# Fitting a helical minibinder to an alkylhydroperoxidase

How can a small protein cover a surface that mixes oily and charged groups? Burying hydrocarbon is favorable, but a polar group stripped of water needs a new partner. Our target, an alkylhydroperoxidase from Bacteroidota, poses this problem to a 70-residue minibinder.

Target sequence: MKARLFIGKVFPKAFQALNAMDVVIKESDIDKWHQELIKIKASHLNGCAFCLDKHTQDALALGIEPRKIALVNVWREALSHFTEEEQLILQVTEQVTFIHHDGLEDALYAKCLEKFGETLTAQIITAATVINAWNRIGVGFKMEPNF

Starting binder: GLRELVRRLVRRFRAGEEGDNEEMLERLEEQALEEAIQALDIYSDYARPSEEETYEFIEDFVRDFVEMHR

All structures and binding outcomes here are computed predictions, not measurements. Each candidate is built on, and compared with, the baseline, meaning the best design so far. Mutations always belong to the binder, which meets the target through helix 2, helix 3 and the loop between them.

## 1. E35Q and Y46K

On helix 2, E35 rests against target A20 and V23, while Y46 nestles among target F6, F50 and M143. Together, the mutations compromise predicted affinity. No reliable bound structure emerges, but placing a charge in a hydrophobic cluster is a plausible cause.

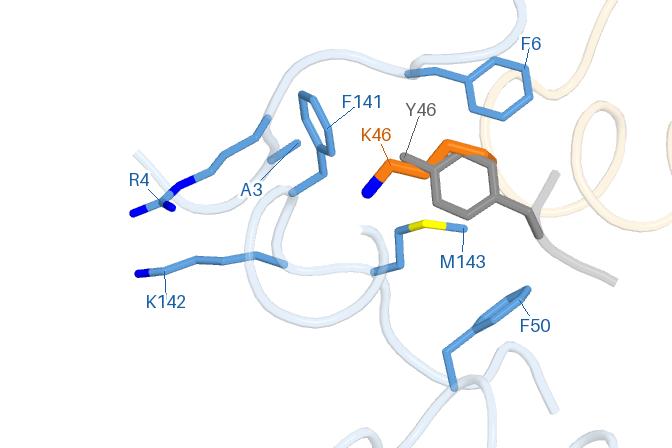
Y46K near target F6, F50 and M143, with the old side chain gray, the new one orange and target residues blue. In every panel, a dashed line is a polar contact in that particular model; the description keeps to bonds found in a majority of the models.

## 2. Y46V and D64Q

Besides packing, Y46 makes a backbone hydrogen bond to target N146. D64, on helix 3, grazes target P12 and Q16. The pair is a neutral change for predicted binding, so the baseline stays. V46 keeps the hydrophobic neighbors but loses the bond, while Q64 settles against target P12, K13 and Q16. Loss and gain may cancel.

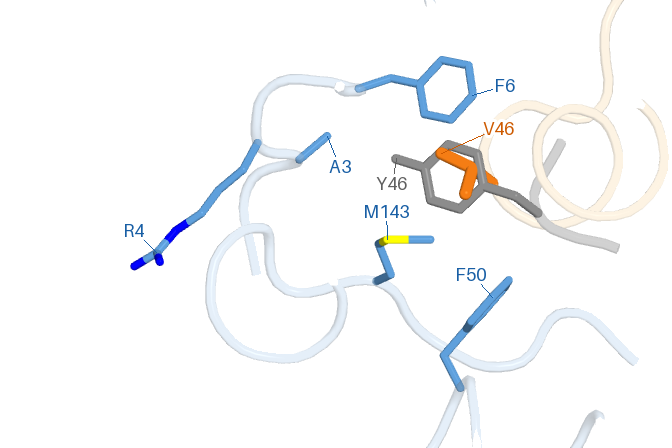
Y46V beside target F6, F50 and M143.

## 3. E35I and F57M

E35 contacts target A20 and V23, and F57, on helix 3, contacts target F15. This binder is predicted to stick about as well as the baseline, which is retained. I35 lies against target N19 and A20, and M57 finds no lasting partner, suggesting that the F57 contact is dispensable.

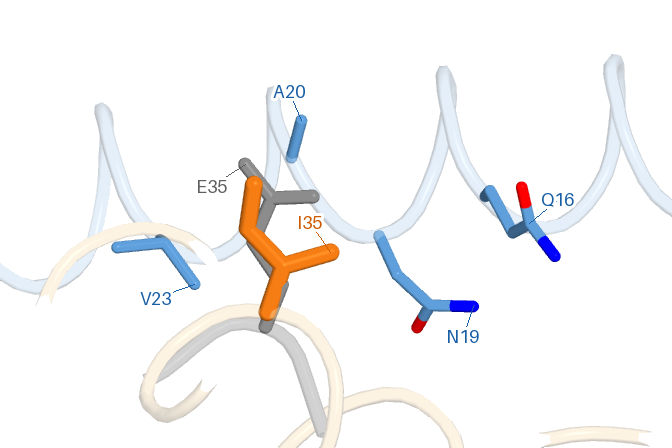
E35I beside target N19, A20 and V23.

## 4. E34R and D64V

E34, on helix 2, touches target V23 and pairs with target K26, but sits near the like-charged target E27. D64 hardly reaches the target. In the prediction, this candidate binds far more tightly and becomes the baseline.

R34 forms a salt bridge with target E27, turning repulsion into attraction. V64 covers target P12, K13 and Q16, whose hydrocarbon portions suit a small nonpolar group. Either mutation, or both, could account for the gain.

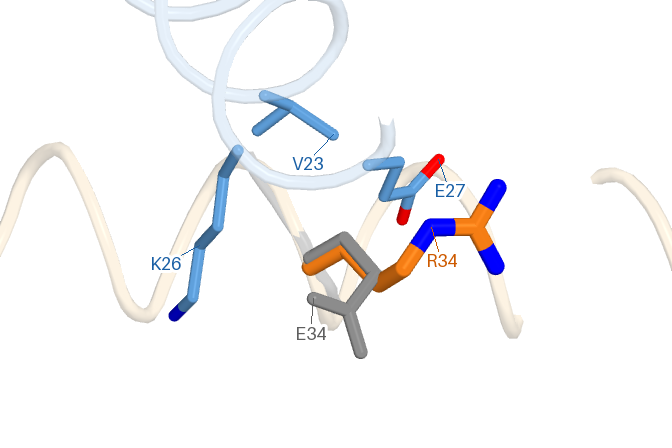
E34R beside target V23, K26 and E27.

## 5. Q38I and D60G

Q38, on helix 2, lies across target N19, D22 and V23, while D60, on helix 3, brushes target Q16. The mutations are expected to raise affinity, and both carry forward. I38 contacts target D22 and V23, and G60 remains peripheral. Nonpolar packing or the removal of a negative charge may help, though the contacts reveal little.

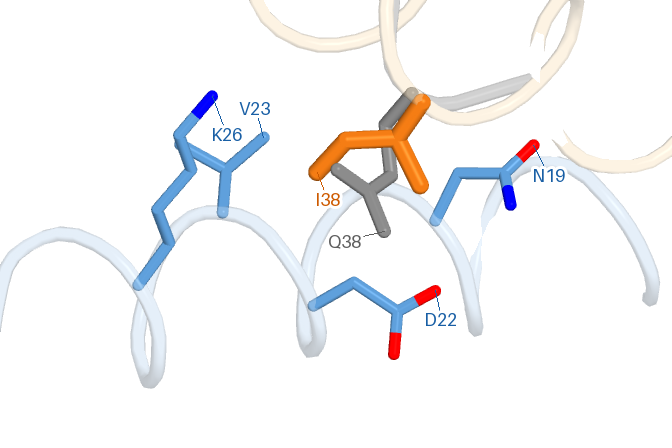
Q38I beside target N19, D22 and V23.

## 6. Y46I and R48Q

Y46 occupies the hydrophobic cluster, and R48, in the binder's loop, hydrogen-bonds to the backbone of target N146. The net result is poorer predicted binding. I46 keeps the packing partners but loses its backbone bond to target N146, although Q48 bonds to that residue. Because Y46V lost the same bond in a neutral candidate, that loss alone is an incomplete explanation.

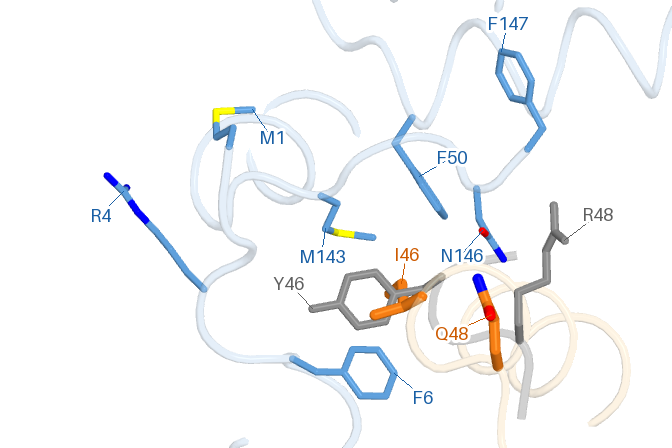
Y46I and R48Q beside target F6, F50, M143 and N146.

## 7. R34K and F61L

R34 pairs with target E27, and F61, on helix 3, leans on target Q16. With these mutations, modelled affinity declines. K34 preserves the salt bridge, and L61 touches target F15 as well as Q16. The contacts leave the decline unexplained, though arginine's broader charged group or phenylalanine's ring may fit better.

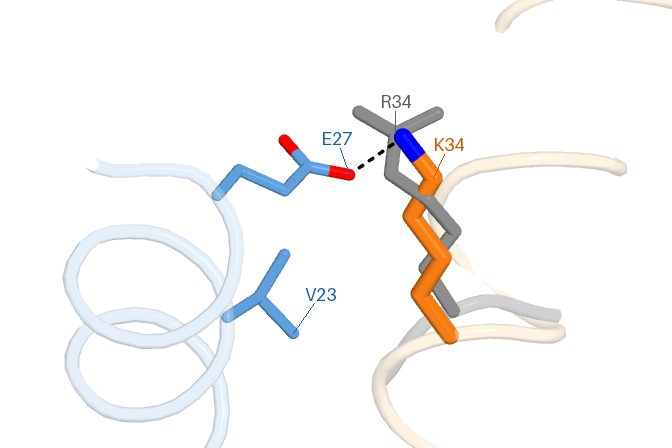
R34K beside target V23 and E27.

## 8. I38L and F57Y

I38 meets target D22 and V23, and F57 meets target F15. The pair is a large setback for predicted binding. L38 keeps the same partners, but Y57 only skims the surface, and binder Y46 loses its hold on target F50 and N146. The added hydroxyl or the altered branching may shift how the helices sit.

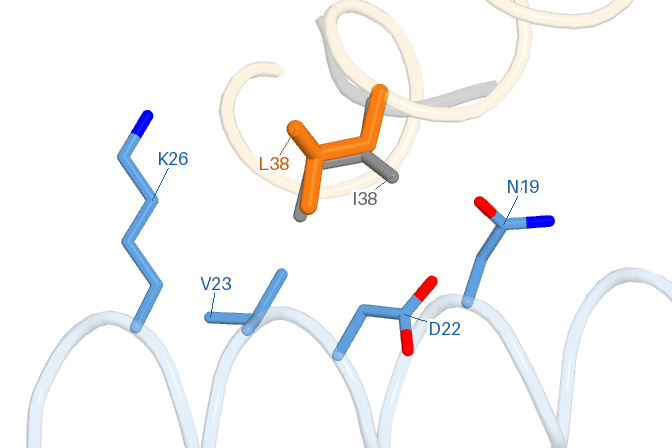
I38L beside target D22 and V23.

## 9. R34M and E35M

R34 bridges to target E27, while E35 covers target A20 and V23. The binder bearing both methionines is predicted to stick far less well than the baseline. M34 still touches target E27 but cannot pair with its charge, and M35 shifts to target Q16 and A20. The missing salt bridge probably contributes.

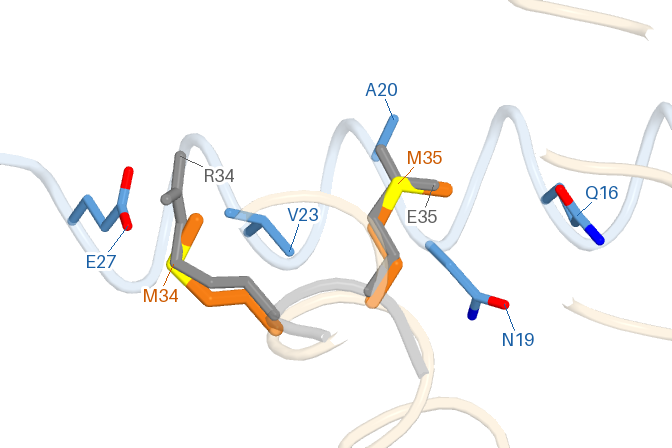
R34M and E35M beside target Q16, A20, V23 and E27.

## 10. I42W and M68W

I42, on helix 2, fits among target F15, F50 and W134, and M68, on helix 3, touches target K13. The computed complex is much looser than the baseline. Both tryptophans reach additional residues, with W42 adding target F6, K54 and M143, yet binder R34 leaves target V23 and binder V64 leaves target P12. The bulky rings may disturb the fit elsewhere.

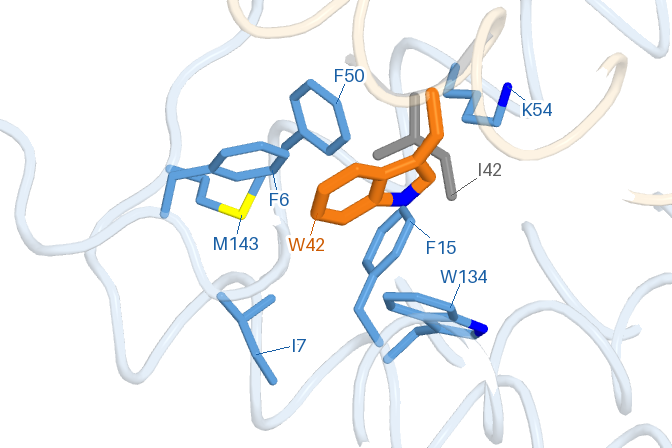
I42W among target F6, F15, F50 and W134.

## 11. E35F and D45W

E35 sits on target A20 and V23, and D45, further along helix 2, sits on target F50. These mutations are expected to lower affinity sharply. F35 keeps both neighbors, while W45 spreads over target D53, K54 and Q57 as well. Binder I42 loses target F50, which hints at crowding without proving it.

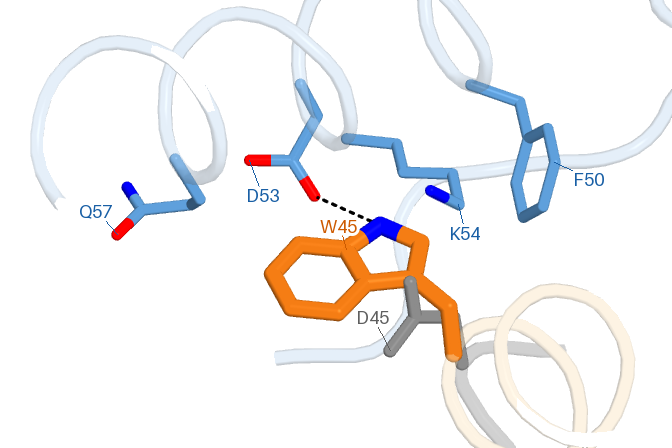
D45W beside target F50, D53, K54 and Q57.

## 12. Q31W and Y46F

Q31, on helix 2, scarcely reaches target V23, and Y46 contacts target F6, F50 and M143. The upshot is much poorer predicted binding. W31 engages target V23 and F46 stays in the cluster, but helix 3 loses the F61 backbone bond to target Q16 and a salt bridge from E67 to target K13. Since a neutral candidate also lacked the Y46 hydroxyl, bulk at position 31 is a reasonable suspect.

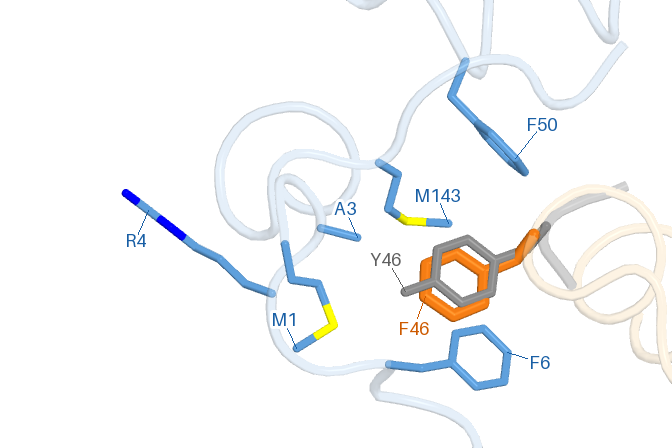
Y46F beside target A3, F6, F50 and M143.

## 13. Q31F and V64I

Q31 lies at the edge of the site near target V23, while V64 covers target P12, K13 and Q16. Together, the mutations severely compromise predicted affinity. F31 finds no stable contact, and binder I64 and M68 both lose target K13. Isoleucine may be the wrong shape here, or the ring at position 31 may be responsible.

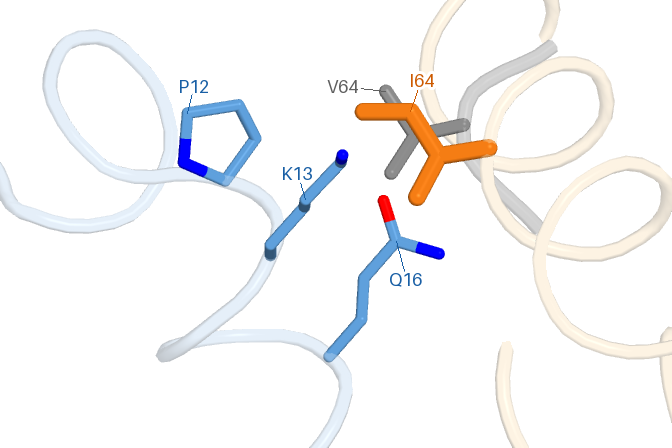
V64I beside target P12, K13 and Q16.

## 14. I38N and D45A

I38 rests on target D22 and V23, and D45 on target F50. The pair improves predicted binding and enters the baseline.

N38 hydrogen-bonds to target N19 and D22 while still touching V23, and the backbones of binder E35 and A39 also bond to target N19. A45 keeps the contact with target F50, although binder I42 loses it. An amide plausibly suits the polar patch, and a methyl group the aromatic ring, but their contributions cannot be separated.

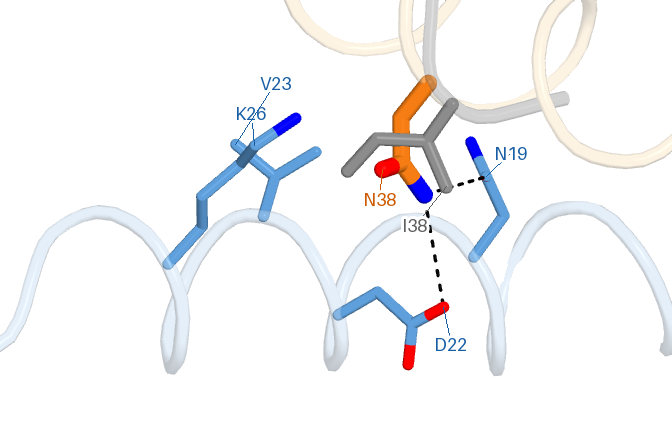
I38N beside target N19, D22 and V23.

## 15. Y43F and F61N

Y43, on helix 2, touches target F6, and F61 lies against target Q16. This binder is predicted to hold less well than the baseline. F43 keeps its partner and N61 adds a hydrogen bond to target Q16, but binder A39 loses target F15 and binder M68 loses target K13. The new bond may not repay the loss of a large nonpolar ring.

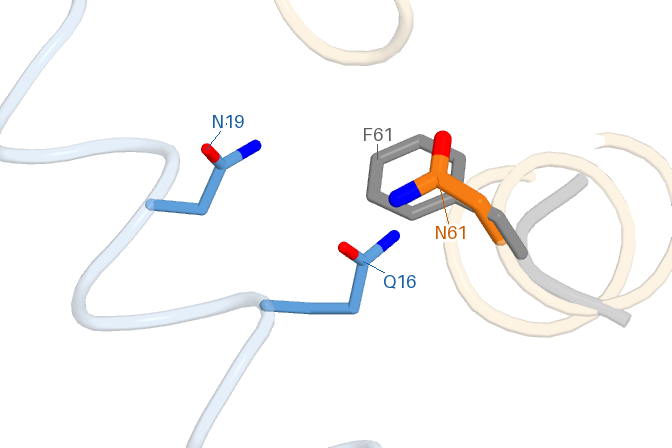
F61N beside target Q16 and N19.

## 16. F57Y and E67L

In this baseline, F57 only brushes target F6 and F15, while E67 pairs with target K13. The modelled binding is far looser. Y57 stays marginal, and L67 loses the salt bridge with nothing to replace it. That loss may matter, though both candidates containing F57Y fare badly, so the hydroxyl is also suspect.

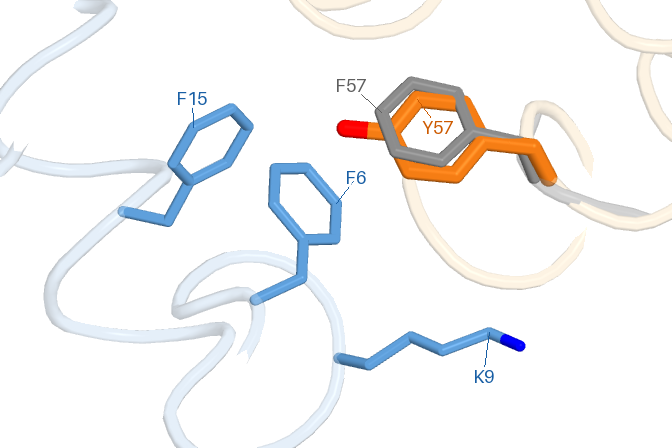
F57Y beside target F6, K9 and F15.

## 17. F61T and E67Y

F61 holds target Q16 through packing and a backbone hydrogen bond, and E67 bridges to target K13. The mutations are expected to lower affinity. T61 hardly reaches target Q16, while Y67 lies against target K13 without complementing its charge. Helix 3 probably loses some grip.

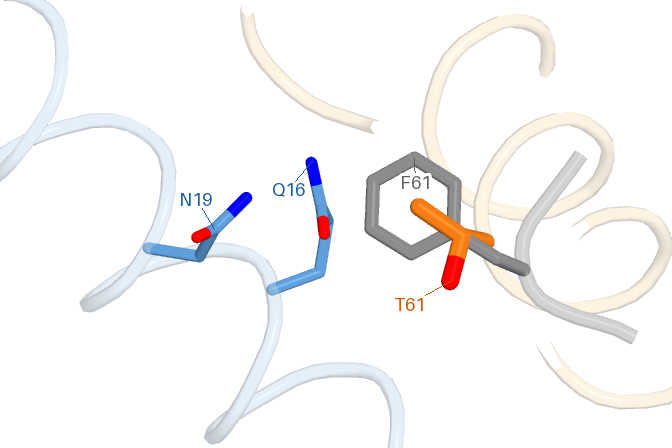
F61T beside target Q16 and N19.

## 18. E35Y and D41I

E35 contacts target N19 and A20. D41, on helix 2, pairs with target K54 near the like-charged target D58. The result is much poorer predicted binding. Y35 keeps those contacts and adds target V23, but I41 only grazes target K54. Losing the salt bridge may outweigh any relief from repulsion, and the ring at position 35 may also carry a cost.

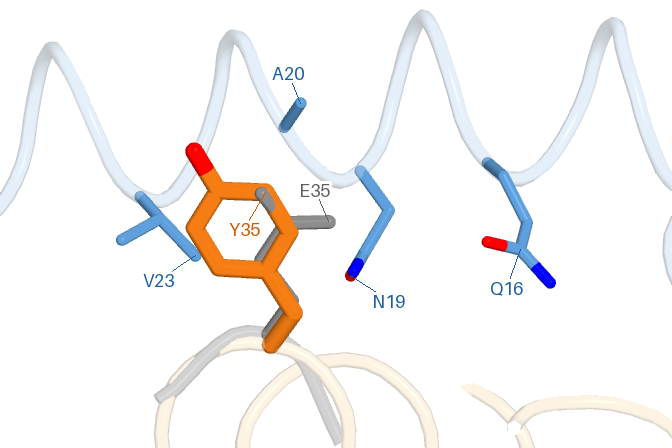
E35Y beside target N19, A20 and V23.

## What this target wants from a binder

Candidate 14 is the best design overall, with predicted binding far better than that of the start. It differs from the starting binder by E34R, Q38N, D45A, D60G and D64V.

Final binder: GLRELVRRLVRRFRAGEEGDNEEMLERLEEQALREAINALDIYSAYARPSEEETYEFIEGFVRVFVEMHR

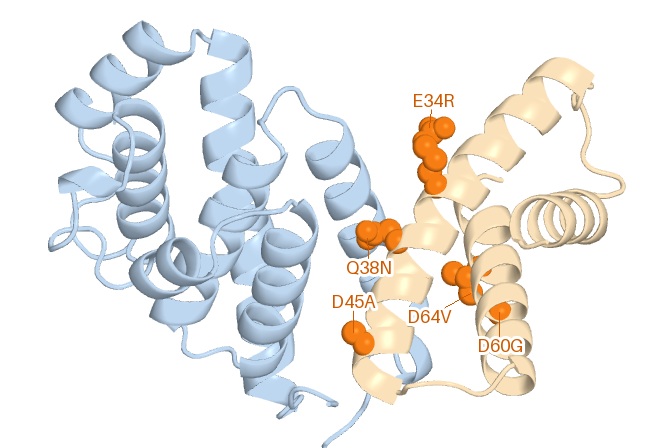
The final complex, with the target pale blue, the binder pale orange and side chains that differ from the start as orange spheres.

Because the mutations come in pairs, preferences at single positions are inferences. The predictions favor a hydrophobic patch on helix 2, where A39, I42, Y43, A45 and Y46 meet target F6, F15, F50, W134 and M143. A small side chain appears to suit position 45, a medium aliphatic one position 42, and tyrosine position 46, where valine may also serve.

Around this patch, the predictions favor matched polar partners: arginine at 34 for target E27, asparagine at 38 for target N19 and D22, and acids at 41 and 67 for target K54 and K13, respectively. On helix 3, they favor phenylalanine at 61 and a compact valine at 64 against the target's P12 to Q16 stretch.

They disfavor candidates that remove those salt bridges, put lysine at 46 or tyrosine at 57, or add large rings at 31, 35, 42, 45 or 68. At this site, matching shape and charge does more for predicted affinity than simply touching more of the target.